# Interface mutations in an antibody Fv designed against a Skermanella DUF4174 protein

The starting design was an antibody Fv that sat across a helix of a DUF4174 domain-containing protein from Skermanella, also reaching the preceding loop and a neighboring strand. All structures were modeled, and every binding effect is a prediction drawn from them rather than a measurement.

Target: MVSLEVYRGKNRVLLVFGPSPEDPRVQHQLTSAADNRDDLADRDLIVRALPAGDPESAGFRERHGVPADGFTVILIGKDGTEKLRRSEPILAEELFSTIDSMPMRQDEMKRGG

Starting design: VH: QVQLVQSGAEVKKPGSSVKVSCKASGGSISKLKLSWVRQAPGQGLEWMGWIFPFIGFTNYAQKFQGRVIITADESSNTAYMELNSLKSEDTAVYYCAKDHPDYDEKRKYYKYFGFDIWGQGTMVTVSS VL: DIVLTQTPLSLPVSLGDQASISCRSSQSLVDSDGDDYLHWYLQKPGQSPKLLIYKASNRFSGVPDRFSGSGSGTDFTLKISRVEAEDLGVYFCSQDTPNAPYTFGAGTKLELK

Backbone model:
């Protein structure tokens, strides 16, 4: 059962799709996330890697309208809606600035979290 | 400068297992993409698989799928390759090797091209 | 699997000679960015392989400029402009294209006449 309901209201989700874990775009997106672990945590951002071969990949691709091949990355907000979609990896600075421009994120920063 | 130091030579019987260690120094094993490559006596090189602990993935050559287990232990800064159900054909020198990251200026990220640092190799002999 | 065919398998030389080694791939090794996943190593007796050339033509750090690589796609060449005693050993080409098993050429033994 593919679902992001556990994250609603709690986490933003970055869905990372690719043809395999060897794909350079998949590897880059995941290493960028690992390099920026503290900044991801500050924004409540969870990364979900879904290369082909992951048992849930096909279900998530269907649910989010993702092509069967190639690289796709999708940012899902805390409200469960898609905020950003790219066919190339998102640079960390672009990802964080996108999140930081959202009204819910701006409210969080005012409350200290 | 990363260096890779492997465990000593082993003599094994057919049907047993071997676990070769690869200790990193000068860098964290968790940040390396690390491959295992073997070389039978007088033969060429054969890739077995990689581990990339930073992103939590392993990938095995299809020939070894089901017999090889590649792991990394961040606390000891050591990677391991375990090969099960050994046969005489598994007699070889086993190397750990670091994948070479190359920054792509247009893409603003790294791609991996070849193996830039190799361990000294571990001879594993399988004989009855 | 991608087969790499090296020629010659044995290359007798005198010190100071130029040496040339060919590597041919059963499939193209260049990606859409123009990067060739073809690399060259030297393995001296009793030692681990050492990287000489990556991406067909890029000299690895510390490798003398008498080593050069050329070619793209399926046909690649390693040249040594003036062979020195320290250059003797076995030369391997390799490929590590994503989504396929990594493979190596059979090797070319560079040895004194």
């Amino acid at each position: 059962m593919v679902s992001l309901e556990v994250y609603r209201g709690k986490n933003r989700v970055l869905l990372v799709f690719g043809p395999s874990p060897e794909d350079p775009r998949v590897q880059h997106q995941l290493t960028s996330a690992a390099d920026n672990r503290d900044d991801l945590a500050d924004r409540d951002l969870i990364v979900r890697a879904l290369p082909a071969g992951d048992p849930e990949s096909a279900g998530f691709r269907e649910r989010h309208g993702v092509p069967a091949d190639g690289f796709t990355v999708i940012l899902i907000g805390k409200d469960g809606t898609e905020k950003l979609r790219r066919s190339e990896p998102i640079l960390a600075e672009e990802l964080f600035s996108t999140i930081d421009s959202m009204p819910m994120r701006q409210d969080e920063m005012k409350r200290g979290g | 400068q990363v260096q890779l130091v492997q465990s000593g030579a082993e003599v094994k019987k057919p049907g047993s297992s071997v676990k070769v260690s690869c200790k990193a120094s000068g860098g964290s094993i968790s940040k390396l993409k690390l491959s295992w490559v073997r070389q039978a006596p007088g033969q060429g090189l054969e890739w077995m698989g990689w581990i990339f602990p930073f992103i939590g993935f392993t990938n095995y050559a299809q020939k070894f799928q089901g017999r090889v287990i590649i792991t990394a232990d961040e606390s000891s800064n050591t990677a391991y390759m375990e090969l099960n159900s050994l046969k005489s054909e598994d007699t070889a020198v086993y190397y750990c090797a670091k994948d070479h990251p190359d920054y792509d200026e247009k893409r603003k990220y790294y791609k991996y091209f070849g193996f830039d640092i190799w361990g000294q190799g571990t001879m594993v002999t399988v004989s009855s | 699997d991608i087969v790499l065919t090296q020629t010659p398998l044995s290359l007798p030389v005198s010190l100071g000679d130029q040496a040339s080694i060919s590597c041919r791939s059963s499939q193209s090794l260049v990606d859409s960015d123009g990067d060739d996943y073809l690399h060259w190593y030297l393995q001296k007796p009793g030692q681990s392989p050492k990287l000489l050339i990556y991406k067909a033509s890029n000299r690895f750090s510390g490798v003398p400029d008498r080593f050069s690589g050329s070619g793209s796609g399926t046909d690649f060449t390693l040249k040594i402009s003036r062979v020195e005693a320290e250059d003797l050993g076995v030369y391997f080409c390799s490929q590590d294209t994503p989504n396929a098993p990594y493979t190596f050429g059979a090797g070319t033994k560079l040895e004194l006449k």

The prefixes H: and L: mark the binder's heavy and light chains, each numbered sequentially; target residues carry no prefix.

CDR-H2 laid H:Trp50, H:Phe52, H:Phe54, H:Ile55 and H:Phe57 along a surface running from Pro21 to Asp35 and including Ala49 and Pro51. CDR-H3 met Pro24, Arg25, His28, Glu88 and Pro89, while CDR-L3 touched Ser20 and Pro24. Each mutant was compared with its parent, the best design up to that point.

## 1. H:Lys33 and H:Phe54

This mutant had histidine in place of H:Lys33, which grazed Gln27, and serine in place of H:Phe54, which covered Thr31, Ala34 and Asp35. The modeled complex suggested that the pair greatly loosened binding, and the parent was kept. No reliable pose emerged. Loss of the charge, the aromatic cover or both may have been responsible.

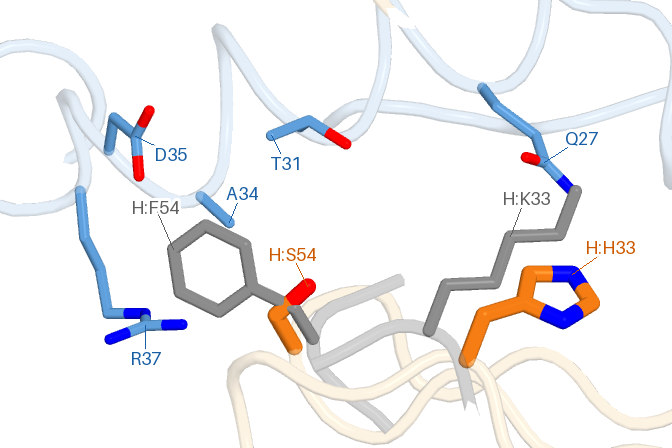
Histidine in place of H:Lys33 and serine in place of H:Phe54 (old side chains gray, new orange), with target Gln27, Thr31, Ala34 and Asp35 in blue. The close-ups each come from a single predicted structure, whose polar contacts are dashed; the text counts only contacts that most of the models share.

## 2. H:Lys111 and L:Asp33

Phenylalanine was put in place of H:Lys111, which rested on Pro24, and tyrosine in place of L:Asp33, which lacked a stable contact. Modeling suggested that the binder gained affinity, and this mutant became the parent. H:Phe111 stayed on Pro24, L:Tyr33 brushed Arg25 and Glu88, and H:Tyr112 met Gln27, although the H:Arg107 salt bridge to Glu88 disappeared. Aromatic rings often pack well against proline, but this comparison did not separate the mutations.

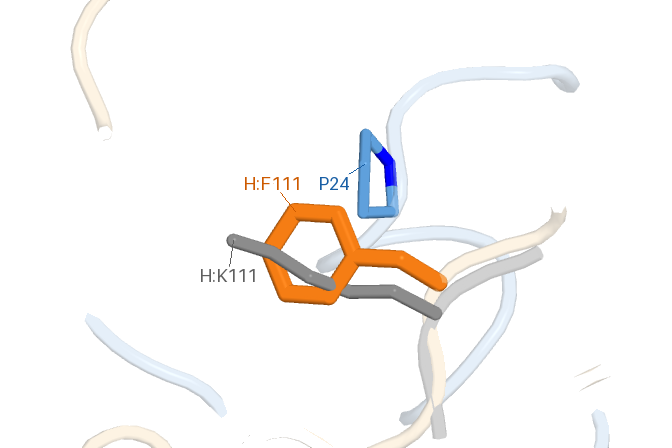
Phenylalanine in place of H:Lys111, with Pro24.

## 3. L:Tyr102

The binder received tryptophan in place of L:Tyr102, which lay against Glu22 and hydrogen-bonded to it. Its predicted grip loosened, so tyrosine stayed. Tryptophan preserved the packing but not the bond. Although H:Asn59 now bonded to Glu22, the tyrosine hydroxyl probably suited this carboxylate better than the bulkier indole.

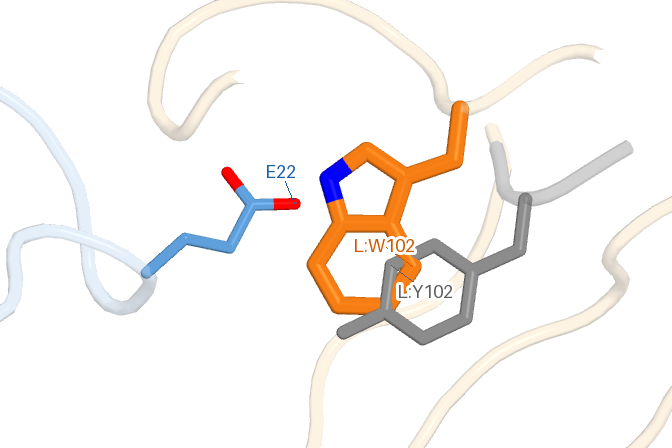
Tryptophan in place of L:Tyr102, with Glu22.

## 4. H:Lys33

Leucine was tried in place of H:Lys33, which in this parent formed a salt bridge with Glu22 and a hydrogen bond with Gln27. The model indicated much looser binding, and the mutation was dropped. The binder could not be placed with confidence. Neither leucine nor the earlier histidine offers lysine's long, reliably charged side chain, which this polar site probably favored.

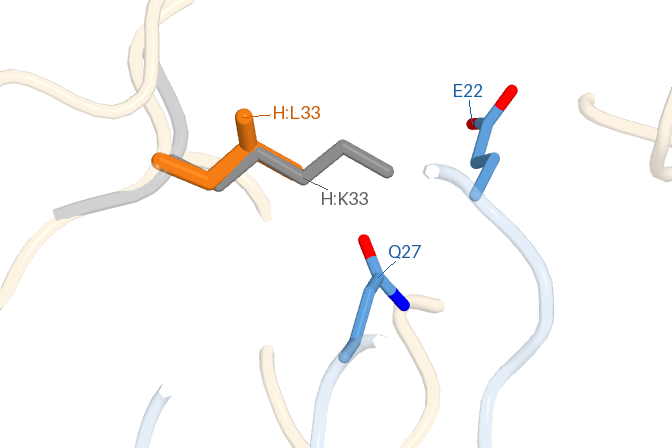
Leucine in place of H:Lys33, overlaid on the parent's pose, with Glu22 and Gln27.

## 5. H:Asp99 and H:Phe111

This mutant combined histidine in place of H:Asp99, which made no lasting contact, with lysine in place of H:Phe111, which lay on Pro24. Modeling suggested that affinity was roughly retained, and the parent stood. Lysine still reached Pro24, and histidine found no partner. Either both mutations mattered little or their effects canceled.

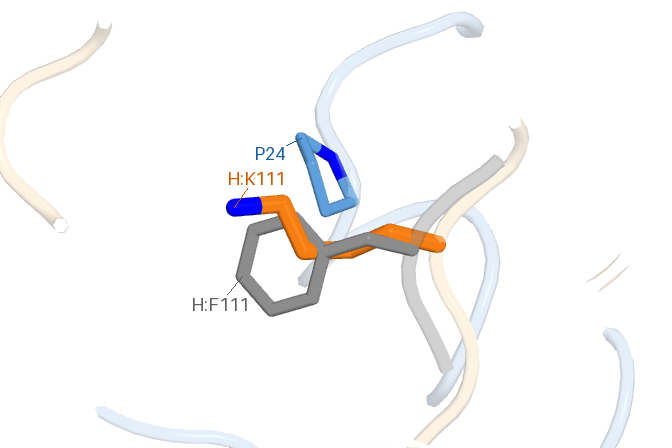
Lysine in place of H:Phe111, with Pro24.

## 6. H:Asp99

The binder was altered only by histidine in place of the noncontacting H:Asp99. Its predicted grip tightened, and the mutation was carried forward. Histidine made no steady contact either, so contacts did not explain the gain. Comparison with mutant 5 implied that H:Phe111 was preferable to lysine in this background.

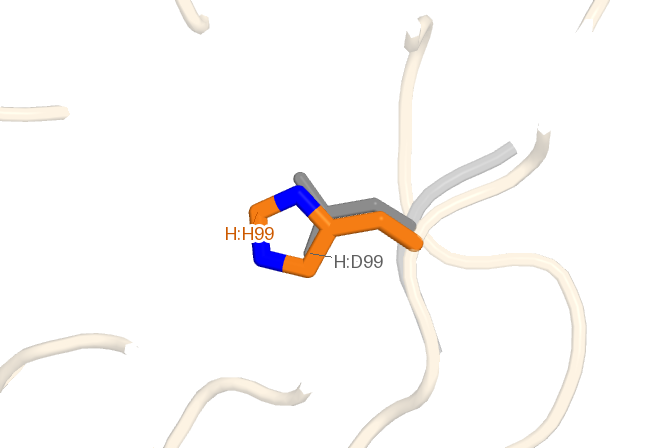
Histidine in place of H:Asp99, with no target residue near enough to draw.

## 7. H:Tyr109 and L:Tyr37

Leucine was put in place of H:Tyr109, which contacted Pro24, His28 and Pro89, and arginine in place of L:Tyr37, which skimmed Pro24. The modeled complex suggested tighter binding, and both were kept. H:Leu109 fitted against Pro24, Arg25 and His28, whereas L:Arg37 had no consistent partner. H:Glu74 gained a salt bridge to target Arg37, and L:Tyr33 engaged Asp23 and Pro24. These additions may have outweighed lost hydrogen bonds to Gln27 and Ser20, though neither mutation could be credited alone.

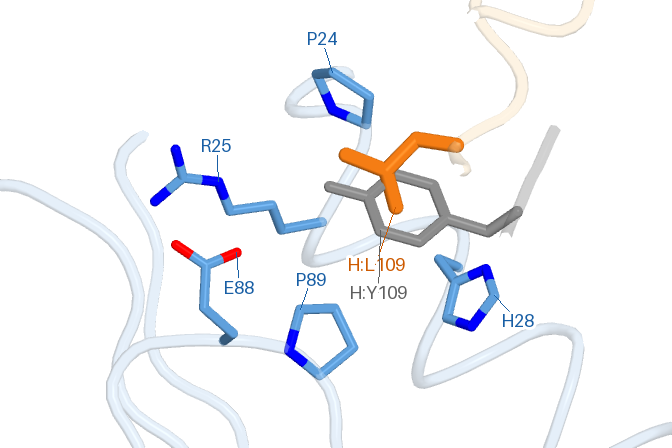
Leucine in place of H:Tyr109, with Pro24, Arg25, His28, Glu88 and Pro89.

## 8. H:Ser28 and H:Tyr110

This mutant had alanine in place of H:Ser28, which lacked a stable contact, and lysine in place of H:Tyr110, which grazed Pro24. Modeling suggested that the binder lost affinity, and the parent remained. Neither position changed its contacts, but H:Phe52 left Thr31, pointing to a possible indirect effect.

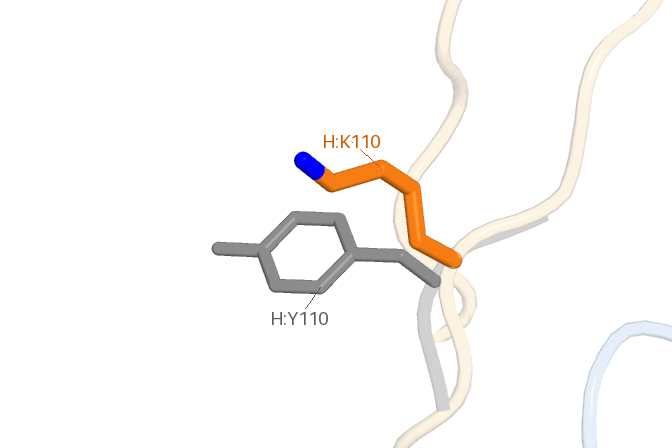
Lysine in place of H:Tyr110, with no target residue near enough to draw.

## 9. H:Phe111 and L:Tyr33

The binder received leucine in place of H:Phe111 and phenylalanine in place of L:Tyr33. Both original rings rested on Pro24, and the tyrosine also hydrogen-bonded to Asp23. The predicted grip loosened greatly, and the pair was discarded. Both replacements still met Pro24, but the Asp23 bond and the H:Glu74 salt bridge vanished. Removing either the heavy-chain ring or the light-chain hydroxyl could have contributed.

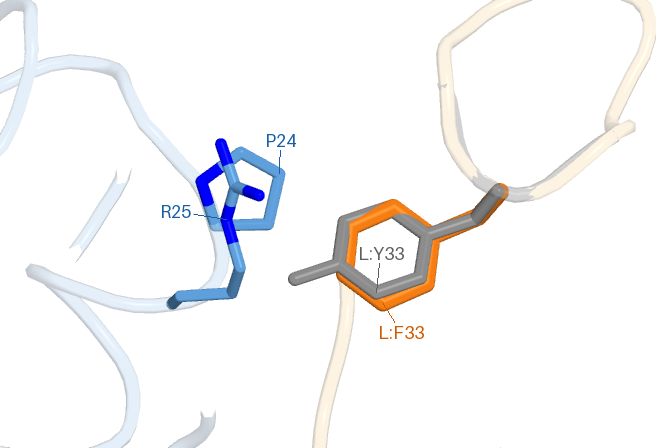
Phenylalanine in place of L:Tyr33, with Pro24 and Arg25 and the parent overlaid on the mutant's pose.

## 10. H:Phe52 and L:Pro98

Asparagine was put in place of H:Phe52, which covered Gln27 and Thr31, and arginine in place of L:Pro98, which abutted Glu22. The model indicated far looser binding, and neither was kept. Asparagine bonded to Gln27 and touched Leu30, while arginine lay against Glu22 without forming a salt bridge. Lost aromatic packing or lost proline rigidity were plausible causes.

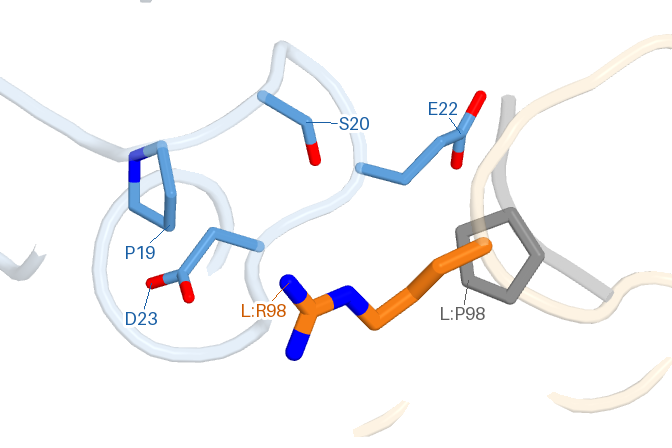
Arginine in place of L:Pro98, with Pro19, Ser20, Glu22 and Asp23.

## 11. H:Ile55 and L:Tyr33

This mutant carried tryptophan in place of H:Ile55, which contacted Gln27 and Leu30, and glutamate in place of L:Tyr33, the partner of Asp23 and Pro24. Modeling suggested a large loss of affinity, leaving the parent unchanged. Tryptophan reached Leu30, Ala33 and Val47, and glutamate exchanged the Asp23 bond for a salt bridge to Arg25. However, H:Phe52 and H:Phe54 both left Thr31, perhaps displaced by their enlarged neighbor.

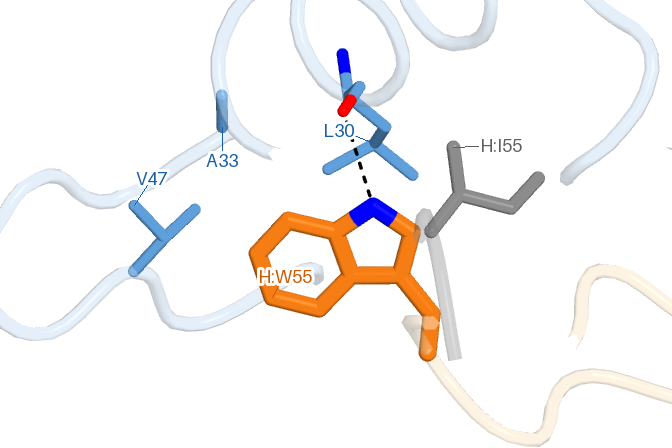
Tryptophan in place of H:Ile55, with Leu30, Ala33 and Val47 and the parent overlaid on the mutant's pose.

## 12. H:Tyr110

The sole mutation was lysine in place of H:Tyr110, at the fringe of Pro24. The binder's predicted grip loosened, and the mutant was set aside. Lysine only brushed Pro24 and His28, apparently finding no partner for its charge. It could therefore have accounted for the loss in mutant 8.

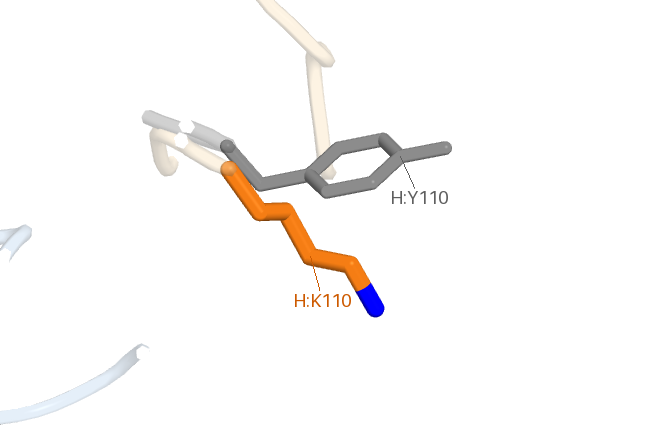
Lysine in place of H:Tyr110, with no target residue close enough to show.

## 13. H:Phe52 and L:Asn99

Valine was tried in place of H:Phe52, which lay over Gln27 and Thr31, with threonine in place of L:Asn99, which lightly touched Ser20 and Glu22. The model suggested much looser binding, and the parent was retained. No dependable pose was found. As in mutant 10, losing the ring was a likely cause, but a second mutation again left this unproven.

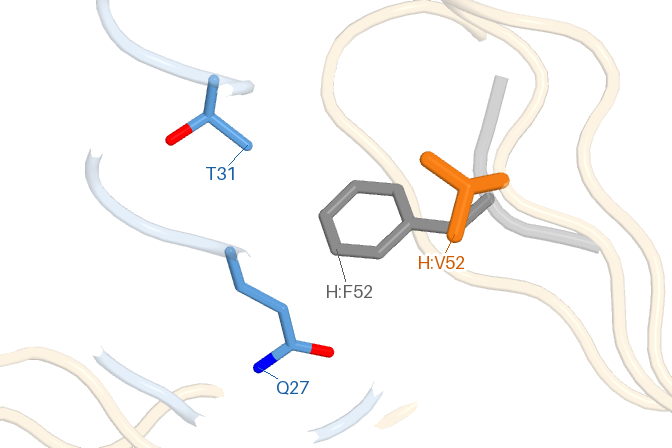
Valine in place of H:Phe52, overlaid on the parent's pose, with Gln27 and Thr31.

## 14. H:Tyr110

Leucine was put in place of H:Tyr110, which scarcely reached Pro24. Modeling suggested that affinity fell, and leucine was not adopted. Its contact was equally marginal, while H:Phe52 lost Thr31 and H:Ile55 lost Gln27. In this pose, tyrosine may have supported the interface indirectly.

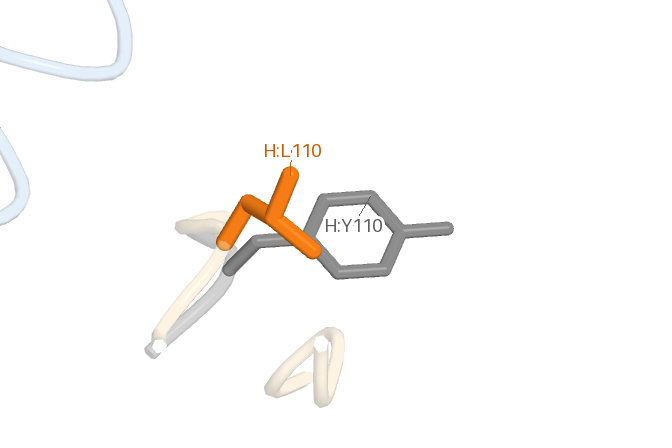
Leucine in place of H:Tyr110, with no target residue close enough to show.

## 15. H:Tyr110 and H:Tyr112

The binder received lysine in place of H:Tyr110, which grazed Pro24, and asparagine in place of H:Tyr112, which rested on Gln27. Its predicted grip tightened, and both were kept. The pose shifted: H:Lys110 formed a salt bridge with Asp35 and a backbone hydrogen bond with His28, while H:Asn112 bonded to Thr31. H:Lys33 traded its Glu22 salt bridge for a bond to Gln27. Since lysine alone had been unfavorable, the smaller asparagine probably allowed a pose in which that charge found a partner.

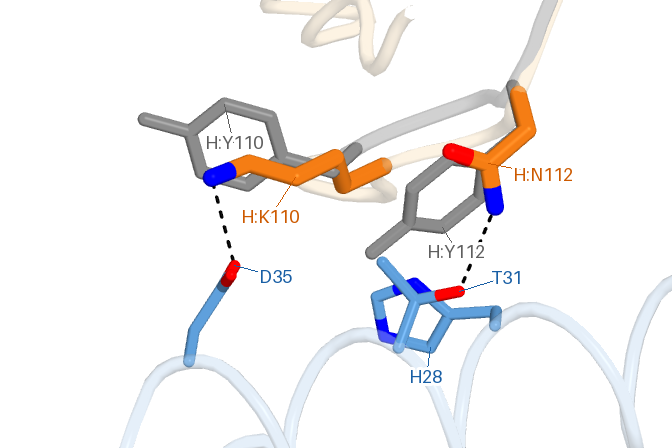
Lysine in place of H:Tyr110 and asparagine in place of H:Tyr112, with His28, Thr31 and Asp35 and the parent overlaid on the mutant's pose.

## The resulting design and the target's preferences

Mutant 15 was the best overall and was predicted to bind far better than the start. It had accumulated H:His99, H:Leu109, H:Lys110, H:Phe111, H:Asn112, L:Tyr33 and L:Arg37.

Final design: VH: QVQLVQSGAEVKKPGSSVKVSCKASGGSISKLKLSWVRQAPGQGLEWMGWIFPFIGFTNYAQKFQGRVIITADESSNTAYMELNSLKSEDTAVYYCAKHHPDYDEKRKLKFNFGFDIWGQGTMVTVSS VL: DIVLTQTPLSLPVSLGDQASISCRSSQSLVDSYGDDRLHWYLQKPGQSPKLLIYKASNRFSGVPDRFSGSGSGTDFTLKISRVEAEDLGVYFCSQDTPNAPYTFGAGTKLELK

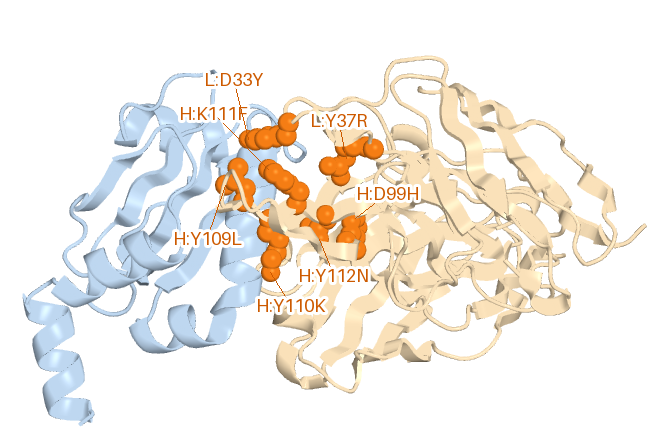
The final complex, with the target pale blue, the binder pale orange and side chains differing from the start as orange spheres.

The predictions favored a hydrophobic CDR-H2, with H:Phe52, H:Phe54, H:Ile55 and H:Phe57 over the patch around Leu30, Ala33, Val47 and Ala49, and aromatic rings at H:111 and L:33 against Pro24. Polar sites were best served by hydrogen-bond donors, notably L:Tyr102 for Glu22 and H:Lys33 for Gln27. Salt bridges ran from H:Lys110 to Asp35, H:Glu74 to target Arg37 and H:Lys31 to Asp38. H:His99 was favored without an evident contact.

The predictions argued against leucine at H:33, tryptophan at L:102, and lysine or leucine alone at H:110, where lysine was favored only alongside H:Asn112. Shrinking H:Phe52 or H:Phe54, enlarging H:Ile55 and replacing L:Tyr33 also appeared unfavorable, although that evidence came only from double mutants.